Reshaping a nanobody interface against a Bacteroidota endonuclease domain-containing protein

A surface that mixes nonpolar side chains, exposed backbone and flexible charged groups poses a chemical problem: a binder must cover the oily parts without stranding polar atoms away from water. The largely helical site on this target, an endonuclease domain-containing protein from Bacteroidota, was such a surface. All structures and effects on binding described here came from computation, and none was measured.

Target sequence: MNRENQIKNLDYLKERRRNLRKRLTPAEASLWSILKNRQAFGLKFRRQASIENYIVDFYCPKYKIVIELDGEPHFTEDQVNKDRLRDKRFQELGHKVLRYENLHVFDHPDFIFDDIKKIITSP

Starting nanobody (VHH) sequence: QVQLQESGGGLVQAGGSLRLSCVASGRTSDIYPMVWFRQAPGKERKFVAAINSDLTEYAESVKGRFTISRDNAKNTVHLQMNSLKPEDTAVYYCHSIDYESGEAYWGKGTQVTVSS

Co-folded model of the target and the binder:
């Protein structure tokens, strides 16, 4: 019988979940702190939301707004192609995809809010 | 409820080094991330470096020359600036956000002047 299956200490799992939350990049943490609790135009955003088989960084279901943060450019052709197919699929499903480099969260957070505002106030 | 205080600025020759510090006081348990910005005369304030826990991010113009680090025991963040250039001349600001309230906090800034 394998004894590692007996690890079920709730304090251990609680500490692991806390450590995973500390794994947010500074840009992800900064953007979440200004999106959460309906701070952006009263909209509810979710972190790590699923759309089909994809997981997105932030998602507002009401307006189908997807927000993605790019930390570093990926140079492999496989990763570039997967990102392109992902974005095309989101657009086919009617999602509004907003993509920013991490620098934009720090230097131009107003652009992010302006883009959200344009979506929710489109004529 | 949170105060941020920068120190360590000054005048230095090009190629030199400076170490900035930002000390957080007050209710500090929920202020994350810690971010450095800089503002040159007549220009917009620009991102320099940020840290959340042990994860760091840098502006491309300082990558490889600047290192951000955190001393959790002292609620202090440091910015080690090496190979300084005249283009690094600016007022450097420490910034953070309270995770619970979303309130932003700014230090008063510290001047860095790099002479050629």
């Amino acid at each position: 019988m394998n004894r590692e299956n007996q690890i079920k200490n709730l304090d251990y799992l609680k500490e692991r979940r806390r450590n995973l939350r500390k794994r947010l990049t500074p840009a992800e943490a900064s953007l979440w702190s200004i999106l959460k609790n309906r701070q952006a135009f009263g909209l509810k955003f979710r972190r790590q939301a699923s759309i089909e088989n994809y997981i997105v960084d932030f998602y507002c279901p009401k307006y189908k707004i997807v927000i993605e943060l790019d930390g570093e450019p990926h140079f492999t052709e496989d990763q570039v192609n997967k990102d392109r197919l992902r974005d095309k699929r989101f657009q086919e499903l009617g999602h509004k995809v907003l993509r920013y480099e991490n620098l934009h969260v720090f230097d131009h957070p107003d652009f992010i809010f302006d883009d959200i505002k344009k979506i929710i106030t489109s004529p | 409820q949170v105060q941020l205080q920068e120190s360590g600025g000054g005048l230095v020759q090009a190629g030199g080094s400076l170490r900035l510090s930002c000390v957080a006081s007050g209710r500090t348990s929920d202020i994350y991330p810690m971010v450095w910005f800089r503002q040159a005369p007549g220009k917009e304030r620009k991102f320099v470096a940020a840290i959340n826990s042990d994860l760091t991010e840098y502006a491309e113009s300082v990558k490889g020359r600047f290192t951000i680090s955190r001393d959790n025991a002292k609620n202090t963040v440091h910015l080690q600036m090496n190979s300084l250039k005249p283009e690094d001349t600016a007022v450097y600001y420490c910034h953070s956000i309270d995770y619970e309230s979303g309130e932003a906090y700014w230090g008063k800034g510290t001047q860095v002047t790099v002479s050629s």

Residues are numbered sequentially along each chain, not by an antibody scheme. In the starting model, the binder's CDR1 and CDR2 loops gathered around target Pro26, while CDR3 reached target Ala29, Ser33 and Lys36. Binder Val35 and Ala50, together with framework Phe37 and Phe47, lay against target Phe106. Each variant was made from, and compared with, the best design up to that point, called the current lead.

1. Tyr99Phe removed the hydroxyl from a CDR3 residue that rested on target Ala29 and Ser33 and hydrogen-bonded through its backbone to target Lys36. Predicted affinity was higher, and the variant became the current lead. Phe99 kept the backbone bond and now lay against target Arg21, Leu24, Ala29 and Trp32. Without a polar tip to satisfy, the ring probably settled more easily among the nonpolar parts of these residues.

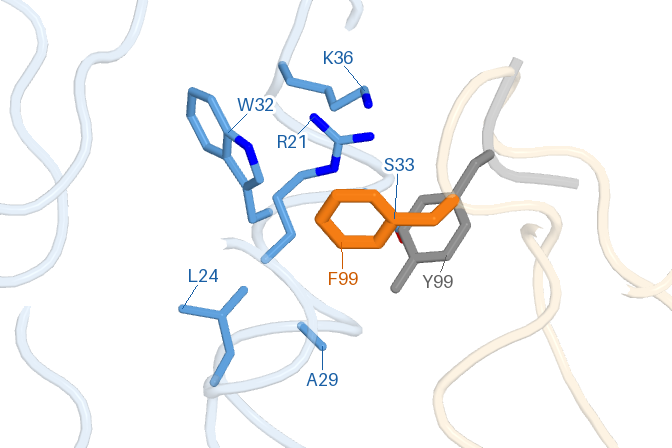
Tyr99Phe, with the old side chain in gray, the new one in orange, and target residues including Arg21, Leu24, Trp32 and Lys36 in blue. These views use one predicted model apiece and draw its polar contacts as dashes; the text counts only contacts that most of the models share.

2. Leu55Gln put an amide in place of a CDR2 side chain that leaned on target Thr25. The variant ranked lower and was set aside. Gln55 hydrogen-bonded to the backbone of target Arg23 and Leu24 but gave up the packing on Thr25. New hydrogen bonds replace bonds to water, so they may have gained too little to offset the lost nonpolar contact.

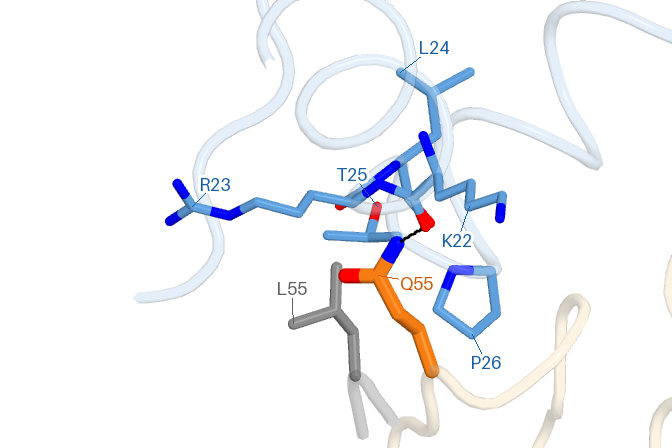
Leu55Gln beside the target segment from Lys22 to Pro26.

3. Asn52Gly in CDR2 was combined with Ile97Val and Ser101Pro in CDR3. Asn52 had hydrogen-bonded to the backbone of target Leu24 and touched target Pro26. Ile97 had only grazed target Ser30 and Ser33, as Ser101 had target Gln39. The set was computed to be strongly unfavorable, and the current lead stood. The variant could not be placed reliably on the target, leaving no new contacts to interpret. Loss of the Asn52 bond or altered loop shapes from glycine and proline could have contributed.

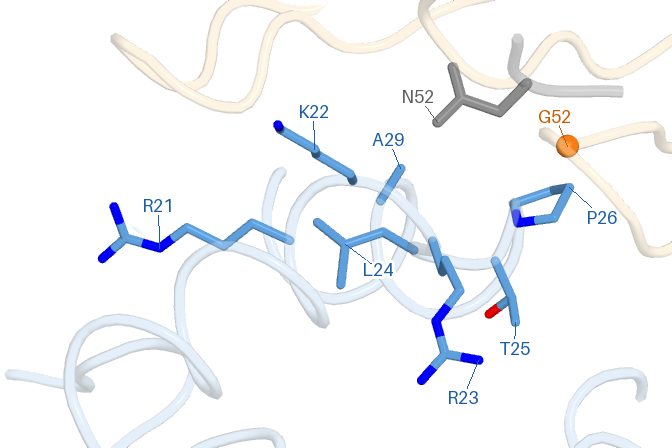
Asn52Gly with nearby target residues, including Leu24, Thr25 and Pro26.

4. Tyr32Asp, Asn52Leu and Ser101His altered all three CDRs. In CDR1, Tyr32 had both packed against and hydrogen-bonded to target Arg21, while Asn52 engaged target Leu24 and Pro26 and Ser101 skimmed target Gln39. Predicted binding was weaker, so none was kept. Asp32 and His101 found no lasting partner, and Leu52 touched target Leu24 and Pro26 without the hydrogen bond. Binder Ile97 gained packing on target Ser30 and binder Glu100 a backbone bond to target Lys36, but binder Leu55 left target Thr25. The losses presumably outweighed the gains, though no substitution could be singled out.

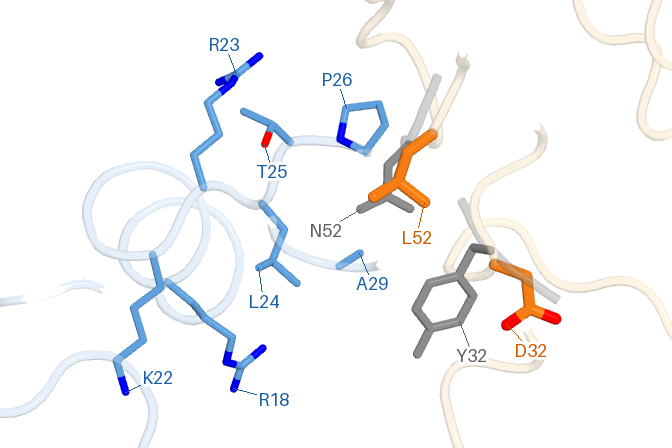
Asn52Leu and Tyr32Asp with target residues including Arg18, Lys22, Leu24 and Pro26.

5. Pro33Leu in CDR1 came with Ser53Gly in CDR2 and Glu100Asp in CDR3. Pro33 had sat on target Pro26, Ala29 and Ser30, Ser53 had brushed target Lys22, and Glu100 had formed a salt bridge with target Lys36. This variant ranked higher and became the current lead, carrying all three substitutions forward with Phe99. Leu33 and Gly53 kept their predecessors' partners, whereas Asp100 paired with both target Arg21 and Lys36, and binder Phe99 gained packing on that lysine. The added charge pairing or a fuller fit by leucine may have helped, but their effects were not separated.

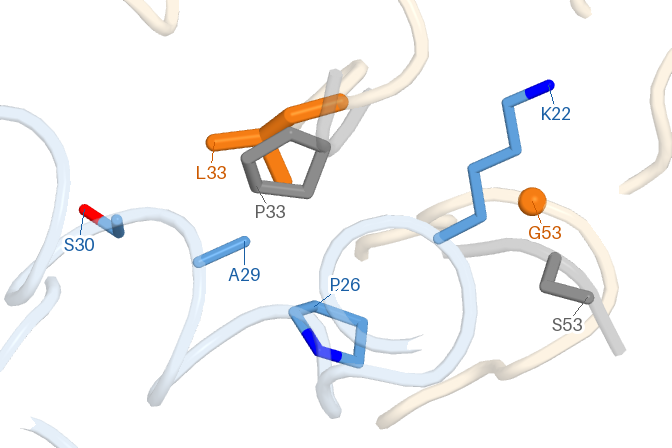
Pro33Leu and Ser53Gly facing target Lys22, Pro26, Ala29 and Ser30.

6. Leu55Tyr, Phe99Tyr and Ser101Thr were made together. Leu55 had rested on target Arg23 and Thr25, and Ser101 lay at the edge of target Gln39. Phe99 had contacted target Arg21, Leu24, Trp32 and Lys36. Predicted affinity was lower, and the variant was dropped. Tyr55 added contact with target Leu24, and Thr101 grazed target Ser33 and Gln39. Tyr99 hydrogen-bonded to target Trp32 but lost both its packing and its backbone bond with Lys36. A cost for this hydroxyl would agree with variant 1, although the other substitutions may have shared responsibility.

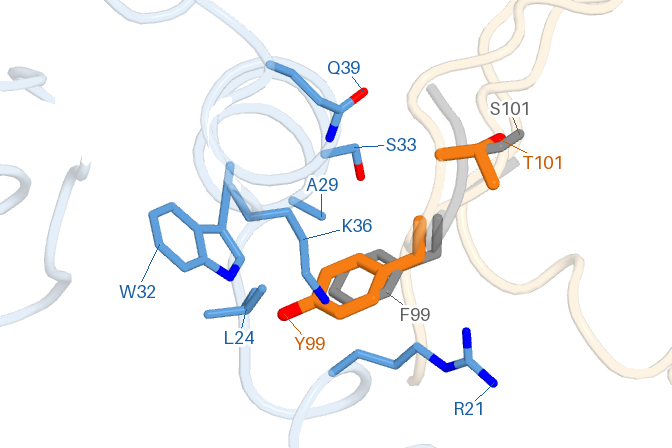
Phe99Tyr and Ser101Thr with target residues including Leu24, Trp32, Lys36 and Gln39.

7. Leu33Ile, Phe99Gln and Asp100Tyr replaced, respectively, the leucine on target Pro26, Ala29 and Ser30, the ring beside target Leu24 and Trp32, and the acid paired with target Arg21 and Lys36. Predicted binding was much weaker, leaving the current lead in place. Ile33 held only target Ser30, Gln99 kept only its backbone bond, and Tyr100 scarcely reached target Lys36 and Asn37. Binder Tyr32 shifted from target Lys22 to Ala29. Losing nonpolar packing and salt bridges at once probably explained the size of the drop.

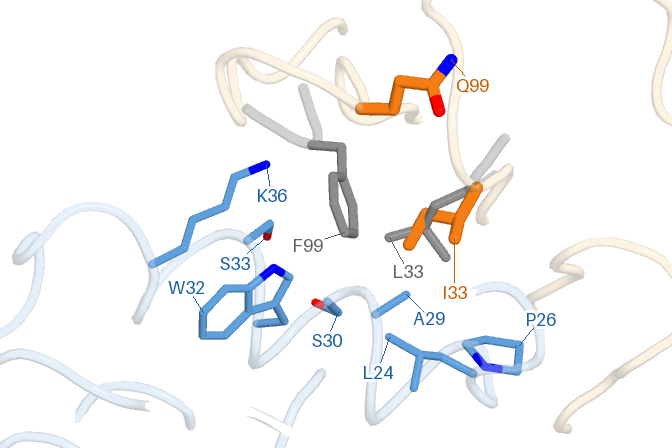
Phe99Gln and Leu33Ile with target residues including Pro26, Ser30, Trp32 and Lys36.

8. Leu55Ile and Glu57Lys in CDR2 were joined by Phe99Arg. Glu57 had packed against target Pro26 and Asn102 and hydrogen-bonded to Asn102 and the backbone of target Ala27. Leu55 had covered target Arg23 and Thr25, and Phe99 the patch around target Trp32. The variant ranked far lower and was discarded. No dependable bound arrangement emerged, so any explanation was tentative. Lysine cannot accept hydrogen bonds as glutamate does, and Arg99 may have been repelled by target Arg21 and Lys36.

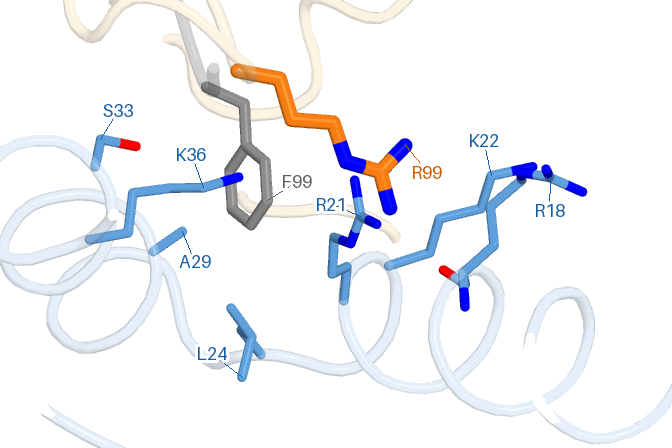
Phe99Arg, with the variant overlaid on the earlier design's pose, near target residues including Arg21, Leu24 and Lys36.

9. Glu57Val changed only the glutamate that lay on target Pro26 and bonded to target Ala27 and Asn102. Predicted affinity was far lower, and the substitution was not kept. Val57 touched target Pro26 and Phe106 but made neither hydrogen bond, and binder Phe99 lost its packing on target Lys36. The result suggested that a well-placed carboxylate supplied something here that a small nonpolar group could not.

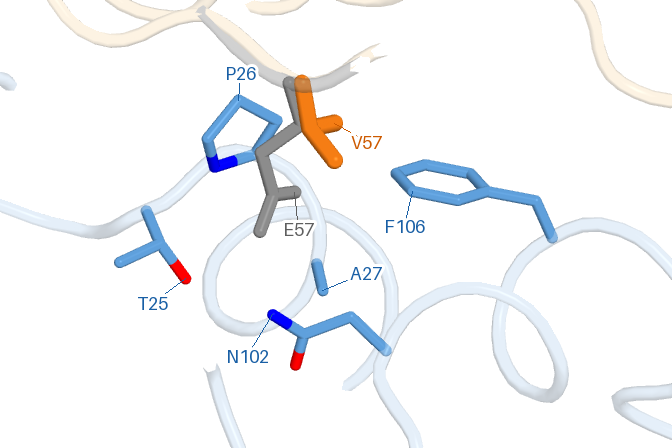
Glu57Val among target Thr25, Pro26, Ala27, Asn102 and Phe106.

10. Thr56Tyr, Glu57Phe and Tyr58Met rewrote a stretch of CDR2. Glu57 had bonded to target Ala27 and Asn102, while Thr56 had only marginal contact with target Pro26, and Tyr58 with target Leu103. The combination was computed to be unfavorable and went no further. Phe57 lay against target Asn102, Leu103 and Phe106, Tyr56 remained marginal, and Met58 had no persistent contact. The ring may have recovered part of what valine could not, but the hydrogen bonds were again missing.

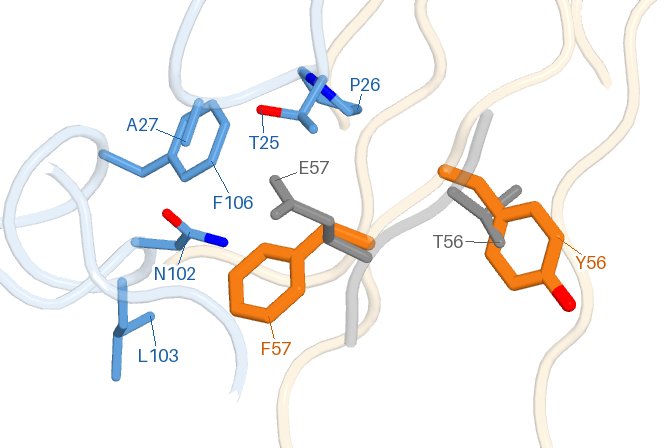
Glu57Phe and Thr56Tyr with target residues including Pro26, Asn102, Leu103 and Phe106.

11. Asp30Asn neutralized a CDR1 residue that had no stable contact with the target. Predicted binding was essentially unchanged, and the current lead was retained. Asn30 hydrogen-bonded to target Arg21, while binder Phe99 lost its packing on target Lys36. These changes may have cancelled, or each may have been worth little.

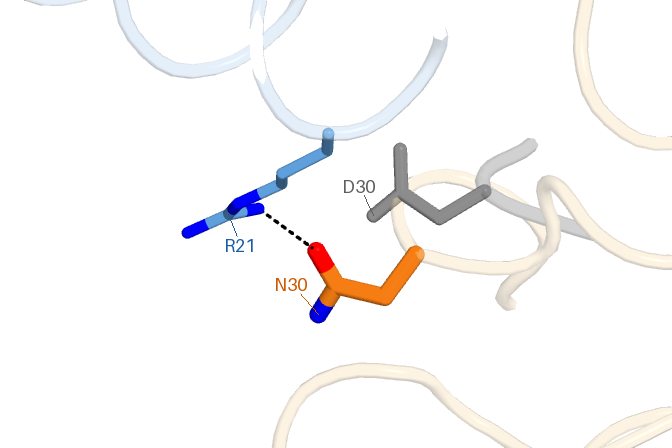
Asp30Asn beside target Arg21.

12. Ser101Thr added a methyl group to the CDR3 residue that just reached target Gln39. The variant ranked about level with the current lead and was not adopted. Thr101 made only glancing contact with target Ser33 and Gln39, as might be expected at the rim of an interface. This suggested that the loss in variant 6 had come from one or both of its tyrosines.

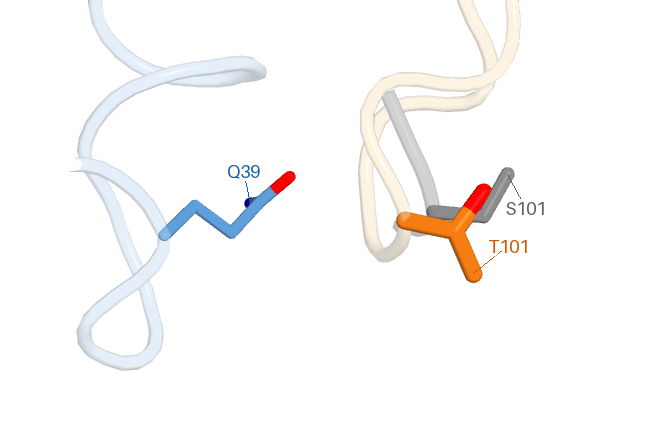
Ser101Thr beside target Gln39.

13. Gly102Tyr placed a ring at a CDR3 position that had lightly touched target Ser33, Ile34 and Gln39. Predicted affinity was lower, so glycine stayed. Tyr102 packed against target Lys36, Asn37 and Gln39 and hydrogen-bonded to Asn37. However, binder Phe99 traded target Trp32 and Lys36 for Ser33, and binder Asp100 lost its salt bridge to that lysine. The added bulk seemed to win its own contacts at the expense of its neighbors.

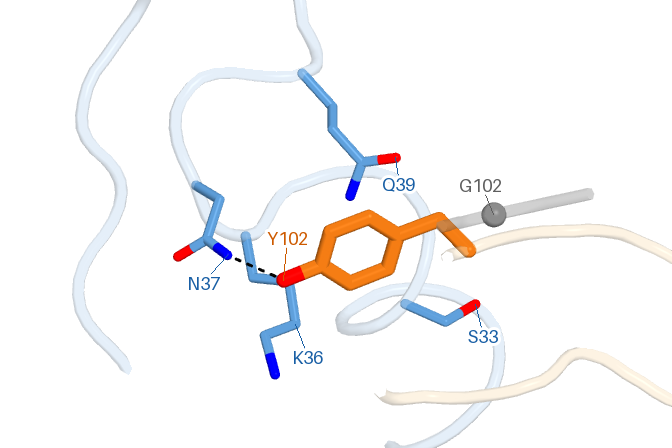
Gly102Tyr with target Ser33, Lys36, Asn37 and Gln39.

14. Tyr32Phe and Leu33Ser in CDR1 accompanied Phe99Glu. Tyr32 had leaned on target Lys22, Leu33 on target Pro26, Ala29 and Ser30, and Phe99 on target Arg21, Leu24, Trp32 and Lys36. Together they were computed to be highly unfavorable, and none was carried forward. Phe32 lost steady contact, Ser33 only skimmed target Pro26 and Ala29, and Glu99 touched just target Leu24. Binder Asp100 also parted from target Lys36. Polar groups at binder positions 33 and 99 probably covered the nonpolar surface poorly, despite the positive charges near the new glutamate.

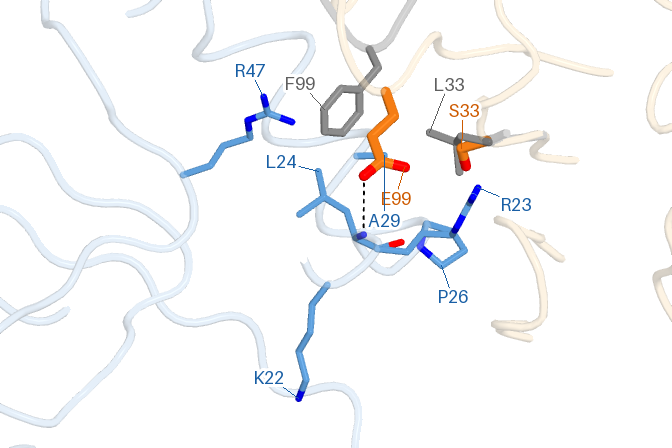
Phe99Glu and Leu33Ser, with the old binder overlaid on the new pose, near target residues including Leu24, Pro26, Ala29 and Arg47.

15. Gly102Arg introduced a long, positive side chain where glycine had bordered target Ser33, Ile34 and Gln39. Predicted binding was far weaker, and the current lead remained. Arg102 packed only on target Gln39. Binder Phe99 slipped from target Leu24 and Lys36 toward Ser33, and binder Asp100 lost its bridge to Lys36. As with tyrosine, a large side chain appeared to disturb the loop, perhaps compounded here by repulsion from the target lysine.

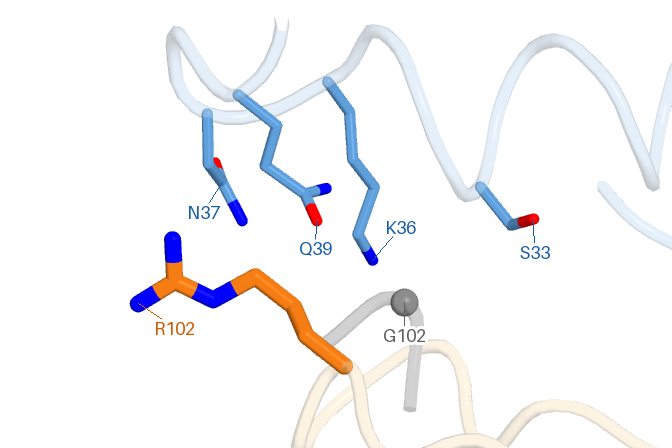
Gly102Arg with target Ser33, Lys36, Asn37 and Gln39.

16. Phe99Leu put an aliphatic side chain in place of the ring that contacted target Arg21, Leu24, Trp32 and Lys36. Predicted affinity was about the same, and Phe99 was kept. Leu99 rested on target Ala29 and made a backbone hydrogen bond to target Arg21. Binder Ile31 gained packing on target Arg18 and Lys22, binder Tyr32 left Lys22, and binder Asp100 exchanged target Lys36 for Arg18. An aromatic ring thus seemed dispensable when the residue stayed nonpolar and its neighbors found compensating contacts.

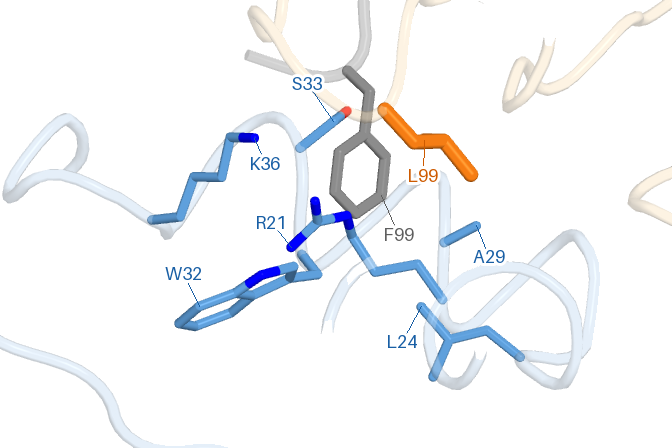
Phe99Leu with target residues including Arg21, Leu24, Ala29 and Trp32.

The best design overall was variant 5, which carried Pro33Leu, Ser53Gly, Tyr99Phe and Glu100Asp. It ranked far higher than the starting nanobody, and its interface was predicted with moderate confidence.

Final sequence: QVQLQESGGGLVQAGGSLRLSCVASGRTSDIYLMVWFRQAPGKERKFVAAINGDLTEYAESVKGRFTISRDNAKNTVHLQMNSLKPEDTAVYYCHSIDFDSGEAYWGKGTQVTVSS

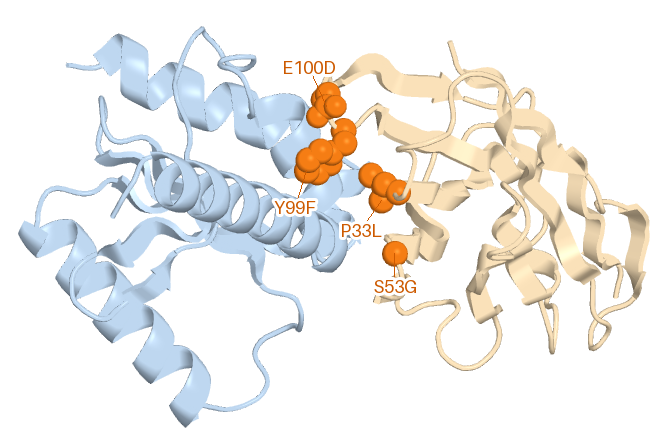
The whole final complex, with the target in pale blue, the binder in pale orange, and side chains that differ from the start as orange spheres.

Against this target, the predictions favored nonpolar packing flanked by well-placed polar groups. Binder position 99 did best with phenylalanine or leucine near target Leu24, Ala29 and Trp32. Position 57 favored glutamate, bonded to target Ala27 and Asn102, and position 55 favored leucine over glutamine. Binder Leu33, Gly53 and Asp100 were favored as a set, with the leucine on target Pro26, Ala29 and Ser30 and the acid pairing with target Arg21 and Lys36. Binder Asn52 bonded to the target backbone and appeared worth keeping, though it was only replaced in combinations. Binder Val35, Phe37, Phe47 and Ala50 covered target Phe106 but were never varied.

The predictions argued against removing the carboxylate at binder position 57 or adding bulk at Gly102 and, mostly from combined substitutions, against polar or charged side chains at position 99. Conservative changes at binder positions 30 and 101 made little difference. A new hydrogen bond or a larger side chain was not enough to raise predicted affinity, particularly when it displaced contacts already in place.